Student: The target is the archaeal initiation factor eIF2 gamma C-terminal domain-containing protein: MIGGSIVSGSFNVGDKVCVAPGRKIVQGKKVSWEPINTKIISLKGGGNDLESMHAGGLCGMATPLDPSITKADELSGQVVAREGELPPIWDEVELELTLLKEMVTGGGGSADPVRPLQPNEMLMVNAATATSVGVVSFVKGTNATLTLRLPICASKGGRITLSRRIGARWRLIGYATIM

The starting minibinder is: QSLFQRYVATGSLRDYDEAMEYYVDEVGKDVSVLAELGEQARASRKLRAFRFLLNLAMGVVEKGGLSDAQRRELLRIAQQVLDDMQDVMEALNQ

Backbone model:
């Protein structure tokens, strides 16, 4: 049973679906990701078995997936879509940045300005569906490219938040739009 | 989730705690079979809720129309969400 929220569209019992970025594959030093193709066995909403569900509210979805695959760690940051409706999977994202003027006060001085991004800087990226860490591979003005350690499934135009490591804590420095 | 949208739009973060509790409870009901997976399953639901709230807060900031005081308070709240996320992620690594 997979729990989550339907963001857009609808699901029906029997639909073929894809879970992305999917299963992590580690072979020695090589790490890759494989989308999982499966189907909907049942749907639950509000404690009831349903034949279909649409966007809005929380849902439960039964699939034939092995329970070891559906552990919380394995499912974190996953997007489920009907076959052919999956948003793109990015292991590298091009961003239009909007940086805050100052870092917020959650763990330091409130007068610390947000400095521009630098090449090779590591940032935390939070999308609605996933948390990842990216390394700045290119930056010019308000445009940047980040190479992500964990691929994310997201649409162009989607918003992500950016955070910088200061000491032991992550500090919010801005947000960006996926180009 | 109209409750989240209304309370984020007003900038009140007493409503954030209420909205988080409701979201976690509703997701928990839907995955009762997985409740036996223990703390990891619950933590993953919390992380999804935190990411949602963080992105919603940035959307409100982007839209504008806030006073300087309202904007500052919203950003303080967004940072608190991020701090809570980090605490949960670190607990999962223990």
């Amino acid at each position: 049973m997979i729990g989550g929220s339907i963001v857009s569209g609808s699901f029906n019992v029997g639909d073929k679906v894809c879970v992305a970025p999917g299963r992590k594959i580690v072979q020695g030093k090589k790490v890759s990701w494989e989308p999982i193709n499966t189907k909907i066995i049942s749907l639950k909403g509000g404690g009831n078995d349903l034949e279909s569900m649409h966007a809005g509210g929380l849902c439960g979805m039964a699939t034939p997936l092995d329970p070891s695959i559906t552990k919380a760690d394995e499912l974190s940051g996953q997007v489920v879509a009907r076959e052919g409706e999956l948003p793109p999977i990015w292991d590298e994202v091009e961003l239009e940045l909007t940086l805050l003027k100052e870092m917020v006060t959650g763990g330091g001085g409130s007068a610390d300005p947000v400095r521009p991004l630098q090449p090779n800087e590591m940032l935390m990226v939070n999308a609605a569906t996933a948390t990842s860490v990216g390394v700045v591979s290119f930056v010019k003005g308000t445009n940047a490219t980040l190479t992500l350690r964990l691929p994310i499934c997201a649409s162009k135009g989607g918003r992500i938040t950016l955070s910088r490591r200061i000491g032991a804590r992550w500090r919010l420095i801005g947000y960006a739009t996926i180009m | 989730q109209s409750l989240f949208q209304r309370y984020v739009a007003t900038g009140s973060l007493r409503d954030y705690d209420e909205a988080m509790e409701y979201y976690v409870d509703e997701v928990g009901k839907d995955v009762s079979v997985l409740a036996e997976l223990g703390e990891q399953a619950r933590a993953s639901r919390k992380l999804r809720a935190f990411r949602f709230l963080l992105n919603l807060a940035m959307g409100v900031v982007e839209k504008g129309g806030l006073s300087d005081a309202q904007r500052r308070e919203l950003l303080r709240i967004a940072q608190q969400v991020l701090d809570d996320m980090q605490d949960v992620m670190e607990a999962l690594n223990q």

Tutor: All the structures and outcomes here are computed predictions, not laboratory measurements.

Student: How does the R51I/Q86Y design stack up against the starting template on predicted binding?

Tutor: Behind it. The binder's Arg51, in helix 4, hydrogen-bonds to the target's Thr131, while its Gln86, in helix 5, bonds to the target's Arg169 and the backbone of Ala168 and Trp170. Isoleucine stays in contact but cannot make that side-chain bond. Tyrosine keeps touching Trp170 but bonds to the target's Arg165 instead. Losing the original bonds probably outweighs the new contacts made by the binder's Phe52 and Asn55, though neither edit can be blamed alone.

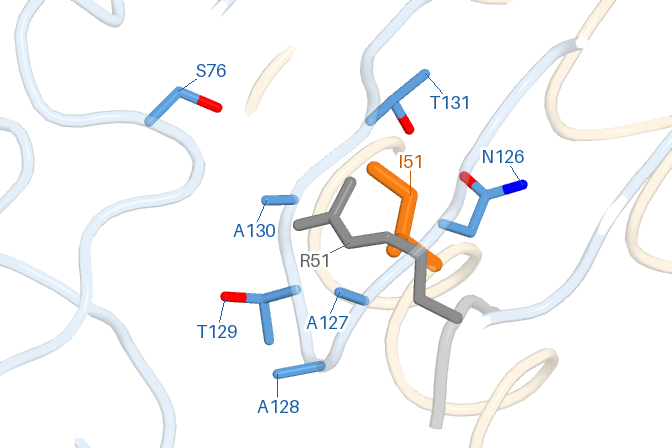
R51I is shown near target residues including Asn126 to Thr131, with the old side chain gray, the new one orange and the target's residues blue. The close-ups each come from a single predicted structure, whose polar contacts are dashed; the text follows the consensus of the predictions, so the two can differ.

Student: Is the predicted effect of V31P/E90D on affinity positive, negative, or null?

Tutor: Null, so the template stays. The binder's Val31, in helix 3, only grazes the target's Ile2 and Gly3, and proline makes no lasting contact. In helix 5, Glu90 and its shorter replacement both just brush the target's Arg169. There seems to be little to lose at these fringes.

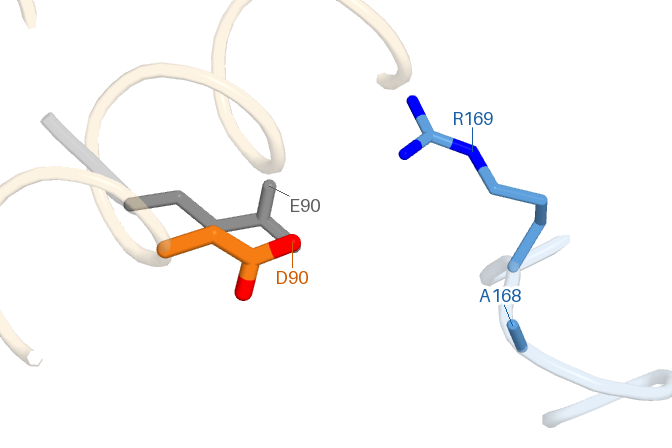
E90D is shown beside the target's Ala168 and Arg169.

Student: So if I introduce L54T, does predicted binding go down?

Tutor: Yes, it drops sharply. The binder's Leu54, in helix 4, rests against Asn126 on a target strand. With threonine, the binder cannot be placed reliably, so there are no new contacts to read. A shorter, more polar side chain that is less suited to a helix may fail to fill leucine's space.

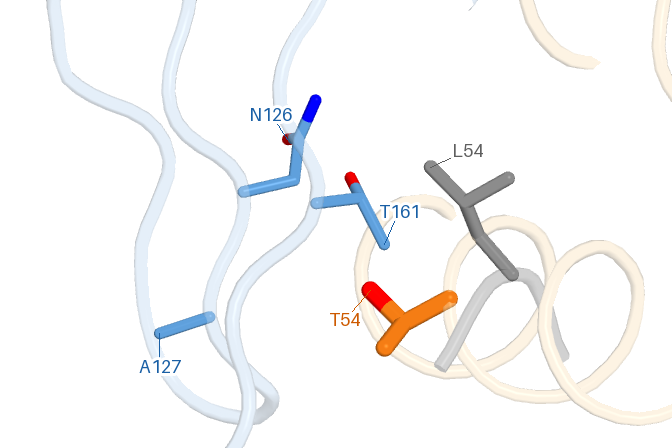
L54T is overlaid on the template's pose, with the target's Asn126, Ala127 and Thr161.

Student: How would Q40T/M85Y change the binder's modelled engagement with the target?

Tutor: It weakens engagement. In binder helix 3, Thr40 settles against the target's Asp73, which glutamine only skims. In helix 5, Met85 lies against the target's Asn126, whereas tyrosine hydrogen-bonds to its Thr131. The binder shifts, its Asn55 gaining bonds to the target's Arg159 and its Gln86 losing the bond to the target's Arg169. The rigid ring may fit less well than flexible methionine, but the edits are not separated.

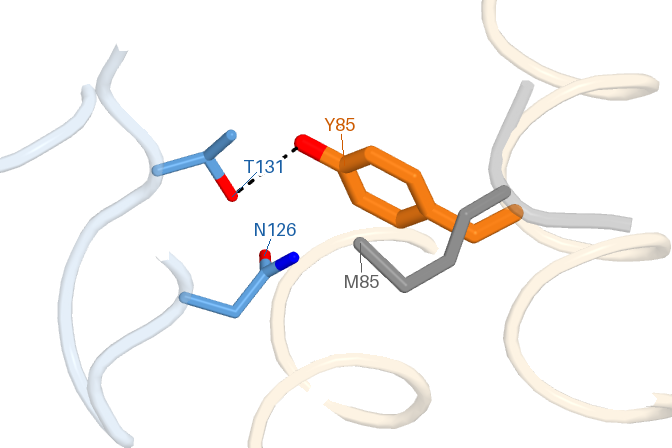
M85Y is shown with the target's Asn126 and Thr131.

Student: Is binding expected to survive L54I/Q86E intact?

Tutor: No, it weakens, and the binder sits differently. Its Ile54 meets the target's Arg159, Ile160 and Thr161 instead of Asn126, and its Glu86 keeps none of glutamine's contacts. Glutamate might look attractive beside the target's Arg169, but it cannot donate hydrogen bonds to backbone carbonyls as glutamine can. That could contribute, as could isoleucine's different branching.

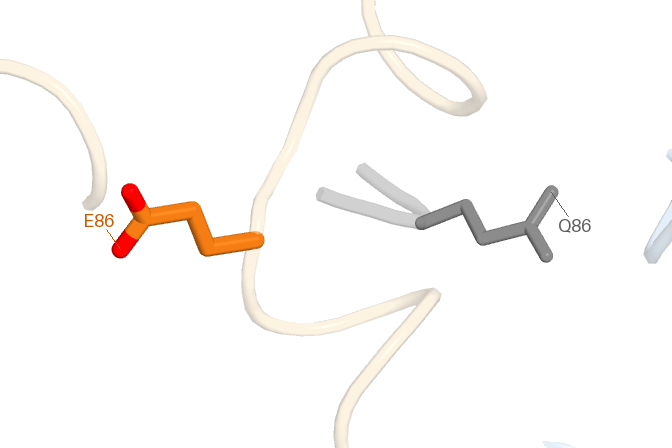
Q86E is shown with the old binder overlaid on the new pose.

Student: Is predicted binding lower or higher after R51H/Q86F?

Tutor: Lower. The binder's His51 keeps a hydrogen bond to the target's Thr131, but its Phe86 only leans on the target's Trp170, without glutamine's bonds. Every design replacing Gln86 so far falls behind, which suggests its amide matters, although each carries another edit too.

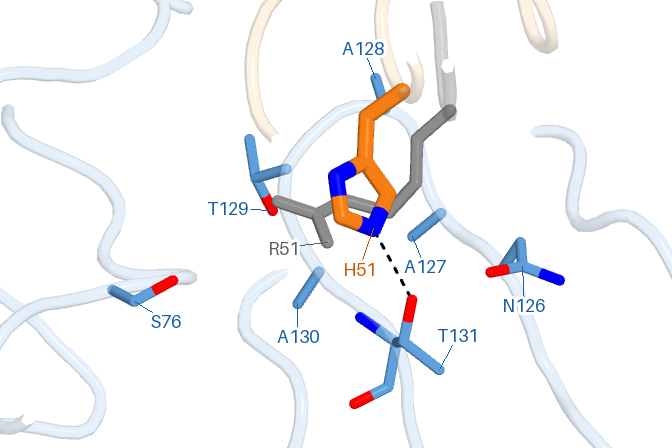
R51H is shown near the target's Ser76 and Asn126 to Thr131.

Student: How does L54K stack up against the template on computed binding?

Tutor: Far behind it. No dependable arrangement emerges to replace the one with the binder's Leu54 against the target's Asn126. Lysine is long where threonine is short, yet both fare badly, so the position probably needs a nonpolar side chain shaped like leucine.

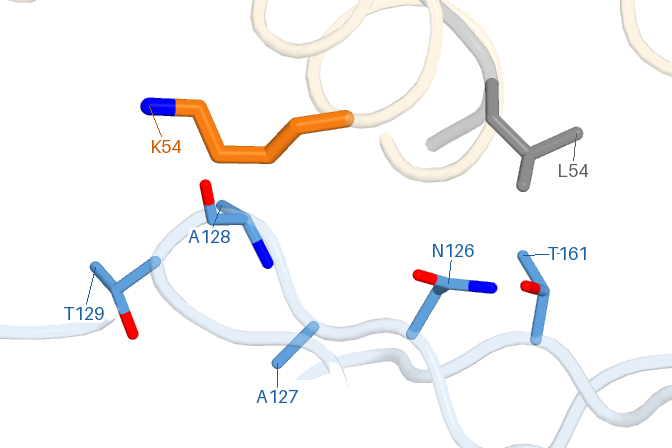
L54K is overlaid on the template's pose, with the target's Asn126 to Thr129 and Thr161.

Student: Is the expected effect of M58Y on affinity positive, negative, or null?

Tutor: Strongly negative. The binder's Met58, in helix 4, nestles among Thr161, Leu172 and Tyr175 on the target's strands. With tyrosine the complex is too uncertain to interpret. Methionine can bend to fit this largely hydrophobic patch, and a broad, stiff ring presumably cannot.

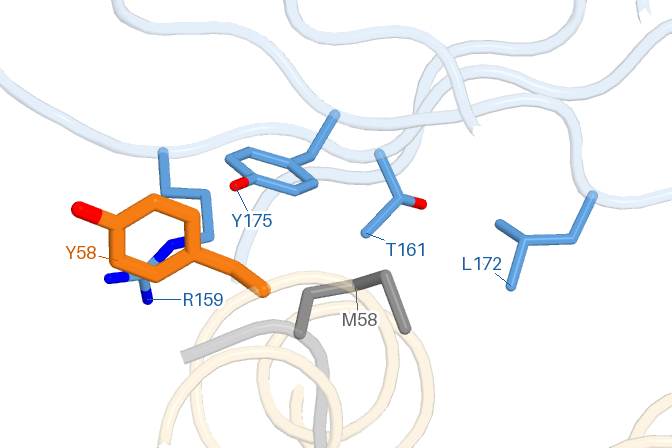
M58Y is overlaid on the template's pose, with the target's Arg159, Thr161, Leu172 and Tyr175.

Student: So if I introduce L82F, does modelled binding go down?

Tutor: Yes, it drops steeply. The binder's Leu82, in helix 5, fits against the target's Trp170, Arg171 and Leu172, and phenylalanine leaves the binder without a trustworthy placement. Both side chains are hydrophobic, so size or shape is the likely problem.

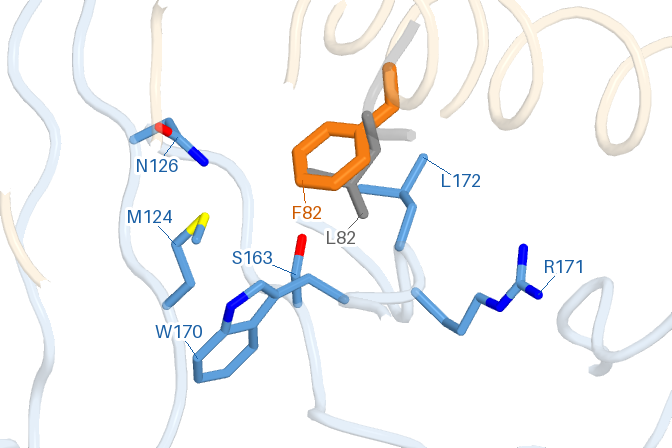
L82F is shown among target residues including Trp170, Arg171 and Leu172.

Student: How would R51W/A78F change predicted engagement?

Tutor: It weakens engagement greatly. In the template, the binder's Arg51 lies along the target's Thr129 to Thr131, and its Ala78, in helix 5, just reaches the target's Leu172. This design yields no credible complex. Either large ring could crowd the interface, and their effects cannot be told apart.

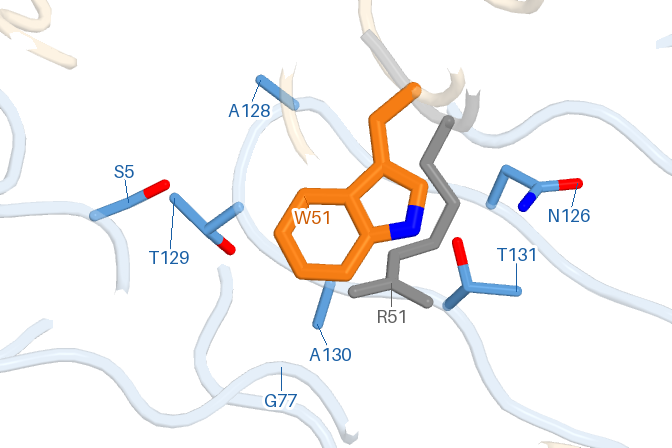
R51W is shown near target residues including Asn126 and Ala128 to Thr131.

Student: Does predicted binding survive F50Y/G59R intact?

Tutor: Yes, and it improves, so this becomes the template. Both edits are in binder helix 4. Position 50 has no lasting target contact before or after. Arg59 presses against the target's Arg159, which glycine hardly reaches, although this brings positive charges together. The binder shifts: its Met89 meets the target's Thr131, while its Arg51 and Asn55 lose their hydrogen bonds to Thr131 and Arg159, respectively. These contacts do not readily explain the gain. Replacing glycine may steady the helix, but either edit could be responsible.

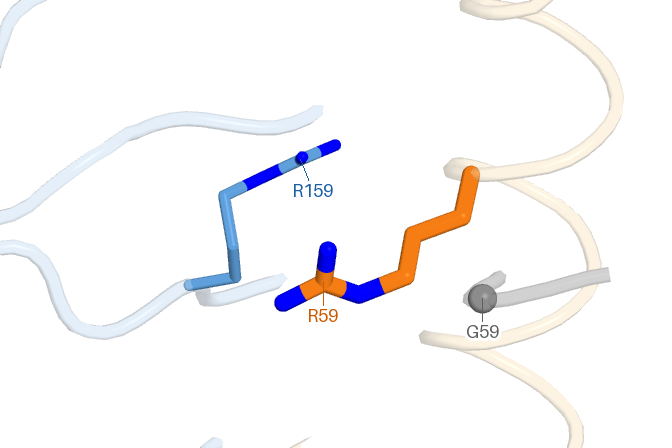
G59R is shown beside the target's Arg159.

Student: Is computed binding lower or higher after A35V?

Tutor: Higher, and A35V joins F50Y/G59R in the template. Neither alanine nor valine at this helix 3 position keeps contact with the target, so the effect looks indirect, perhaps through the binder's own packing. The binder shifts again, and its Gly11 and Leu13 form backbone-to-backbone hydrogen bonds with Ile6 in a target loop. Leu13 also meets the target's Ser5, while the binder's Arg59 stops pressing on the target's Arg159.

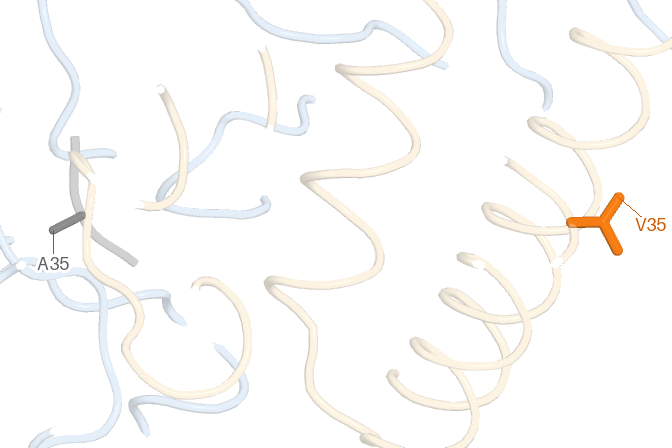
A35V is shown with the old binder overlaid on the new pose.

Student: How does R76V/D87Q stack up against this template on predicted binding?

Tutor: Roughly level, so neither edit is kept. In binder helix 5, Val76 makes fuller contact with the target's Val104 than arginine does, while Gln87 gives up aspartate's salt bridge to the target's Arg169. The binder's Asp83 also loses its backbone bond to Arg169, and its Asp15 leaves the target's Gly56. The hydrophobic gain may offset the losses, or all may be minor.

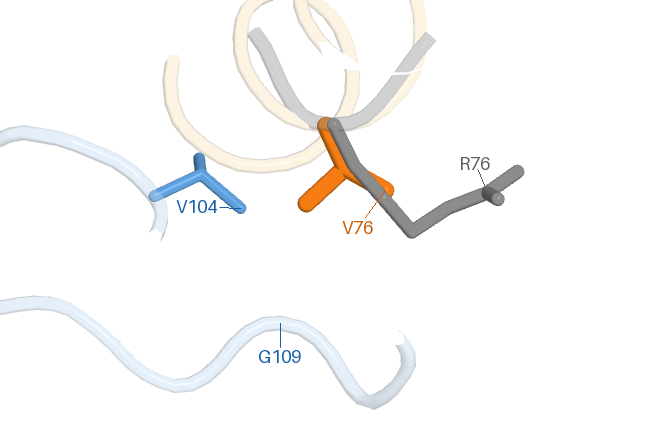
R76V is shown with the target's Val104 and Gly109.

Student: Is the modelled effect of Y16W/R59E on affinity positive, negative, or null?

Tutor: Null, and the template stands. Either ring at position 16, in binder helix 2, rests on the target's Ala128. The binder's Glu59 replaces a like-charge pairing with a salt bridge to the target's Arg159. Elsewhere, binder Thr10 gains contact with target Gly56, and binder Leu54 loses target Thr161. The salt bridge looks favorable but brings no net benefit in this combination.

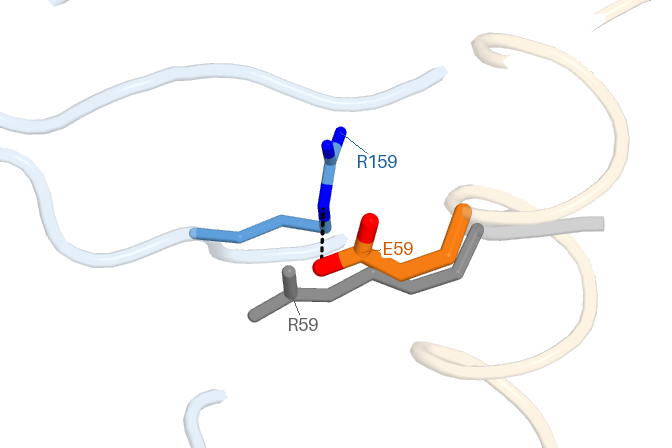
R59E is shown beside the target's Arg159.

Student: So if I introduce R59Q, does predicted binding go down?

Tutor: Yes, it drops a long way. The binder's Gln59 touches the target's Arg159 without arginine's repulsion, but the binder shifts, and its Gly11 and Leu13 lose their hold on the target's Ser5 and Ile6. That distant loss may account for the drop. The local contacts do not explain why arginine and glutamate both serve here while glutamine does not.

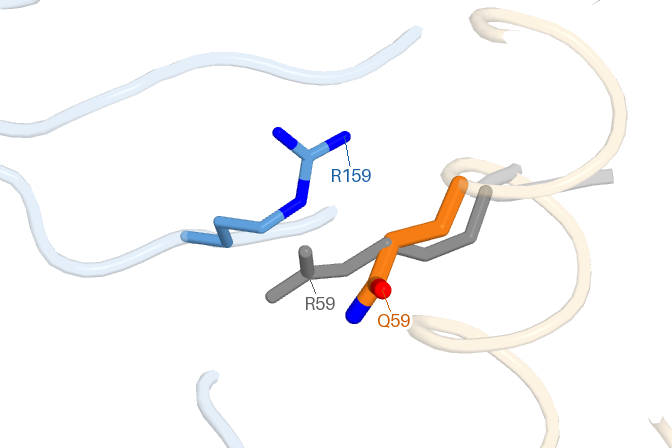
R59Q is shown beside the target's Arg159.

Student: Which design comes out best overall?

Tutor: The one carrying A35V/F50Y/G59R, which has a confidently modelled interface and is predicted to bind far better than the start: QSLFQRYVATGSLRDYDEAMEYYVDEVGKDVSVLVELGEQARASRKLRAYRFLLNLAMRVVEKGGLSDAQRRELLRIAQQVLDDMQDVMEALNQ

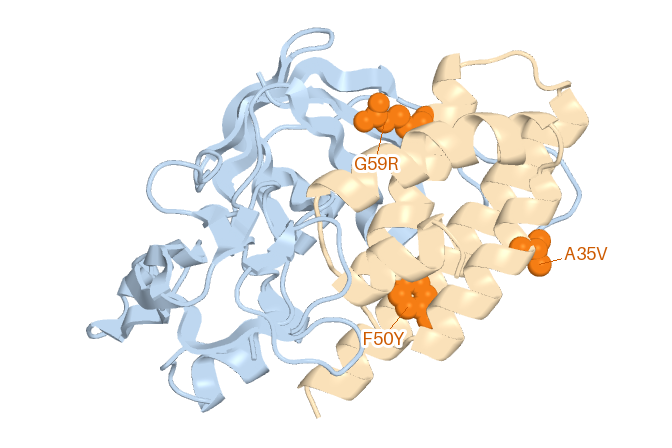
The whole final complex is shown with the target pale blue, the binder pale orange and the side chains changed by A35V/F50Y/G59R as orange spheres.

Student: What does this target want from a binder?

Tutor: The predictions favor snug, nonaromatic hydrophobic side chains from helices 4 and 5 against the target's strands. The binder's Leu54 covers the target's Asn126 and Thr161, its Met58 fills the patch around the target's Leu172 and Tyr175, and its Leu82 lies along the target's Trp170 to Leu172.

Around that core they favor polar partners. The binder's Gln79 and Gln86 bond to the target's backbone around Trp170, and its Arg51 to the backbone of the target's Ala127 and Ala128. The binder's acidic Glu62 pairs with the target's Arg159, and its Asp83 with the target's Arg169 and Arg171. Support for Arg51 and Gln86 comes from paired edits, and for the others from contacts alone.

They also favor keeping the binder's Val35, Tyr50 and Arg59 together, a combination that lets its Gly11 and Leu13 pair with the backbone of the target's Ile6. They argue against polar or charged residues at binder position 54, aromatic rings at 58 or 82, and glutamine at 59, and suggest caution with bulky rings at 51, 78, 85 and 86.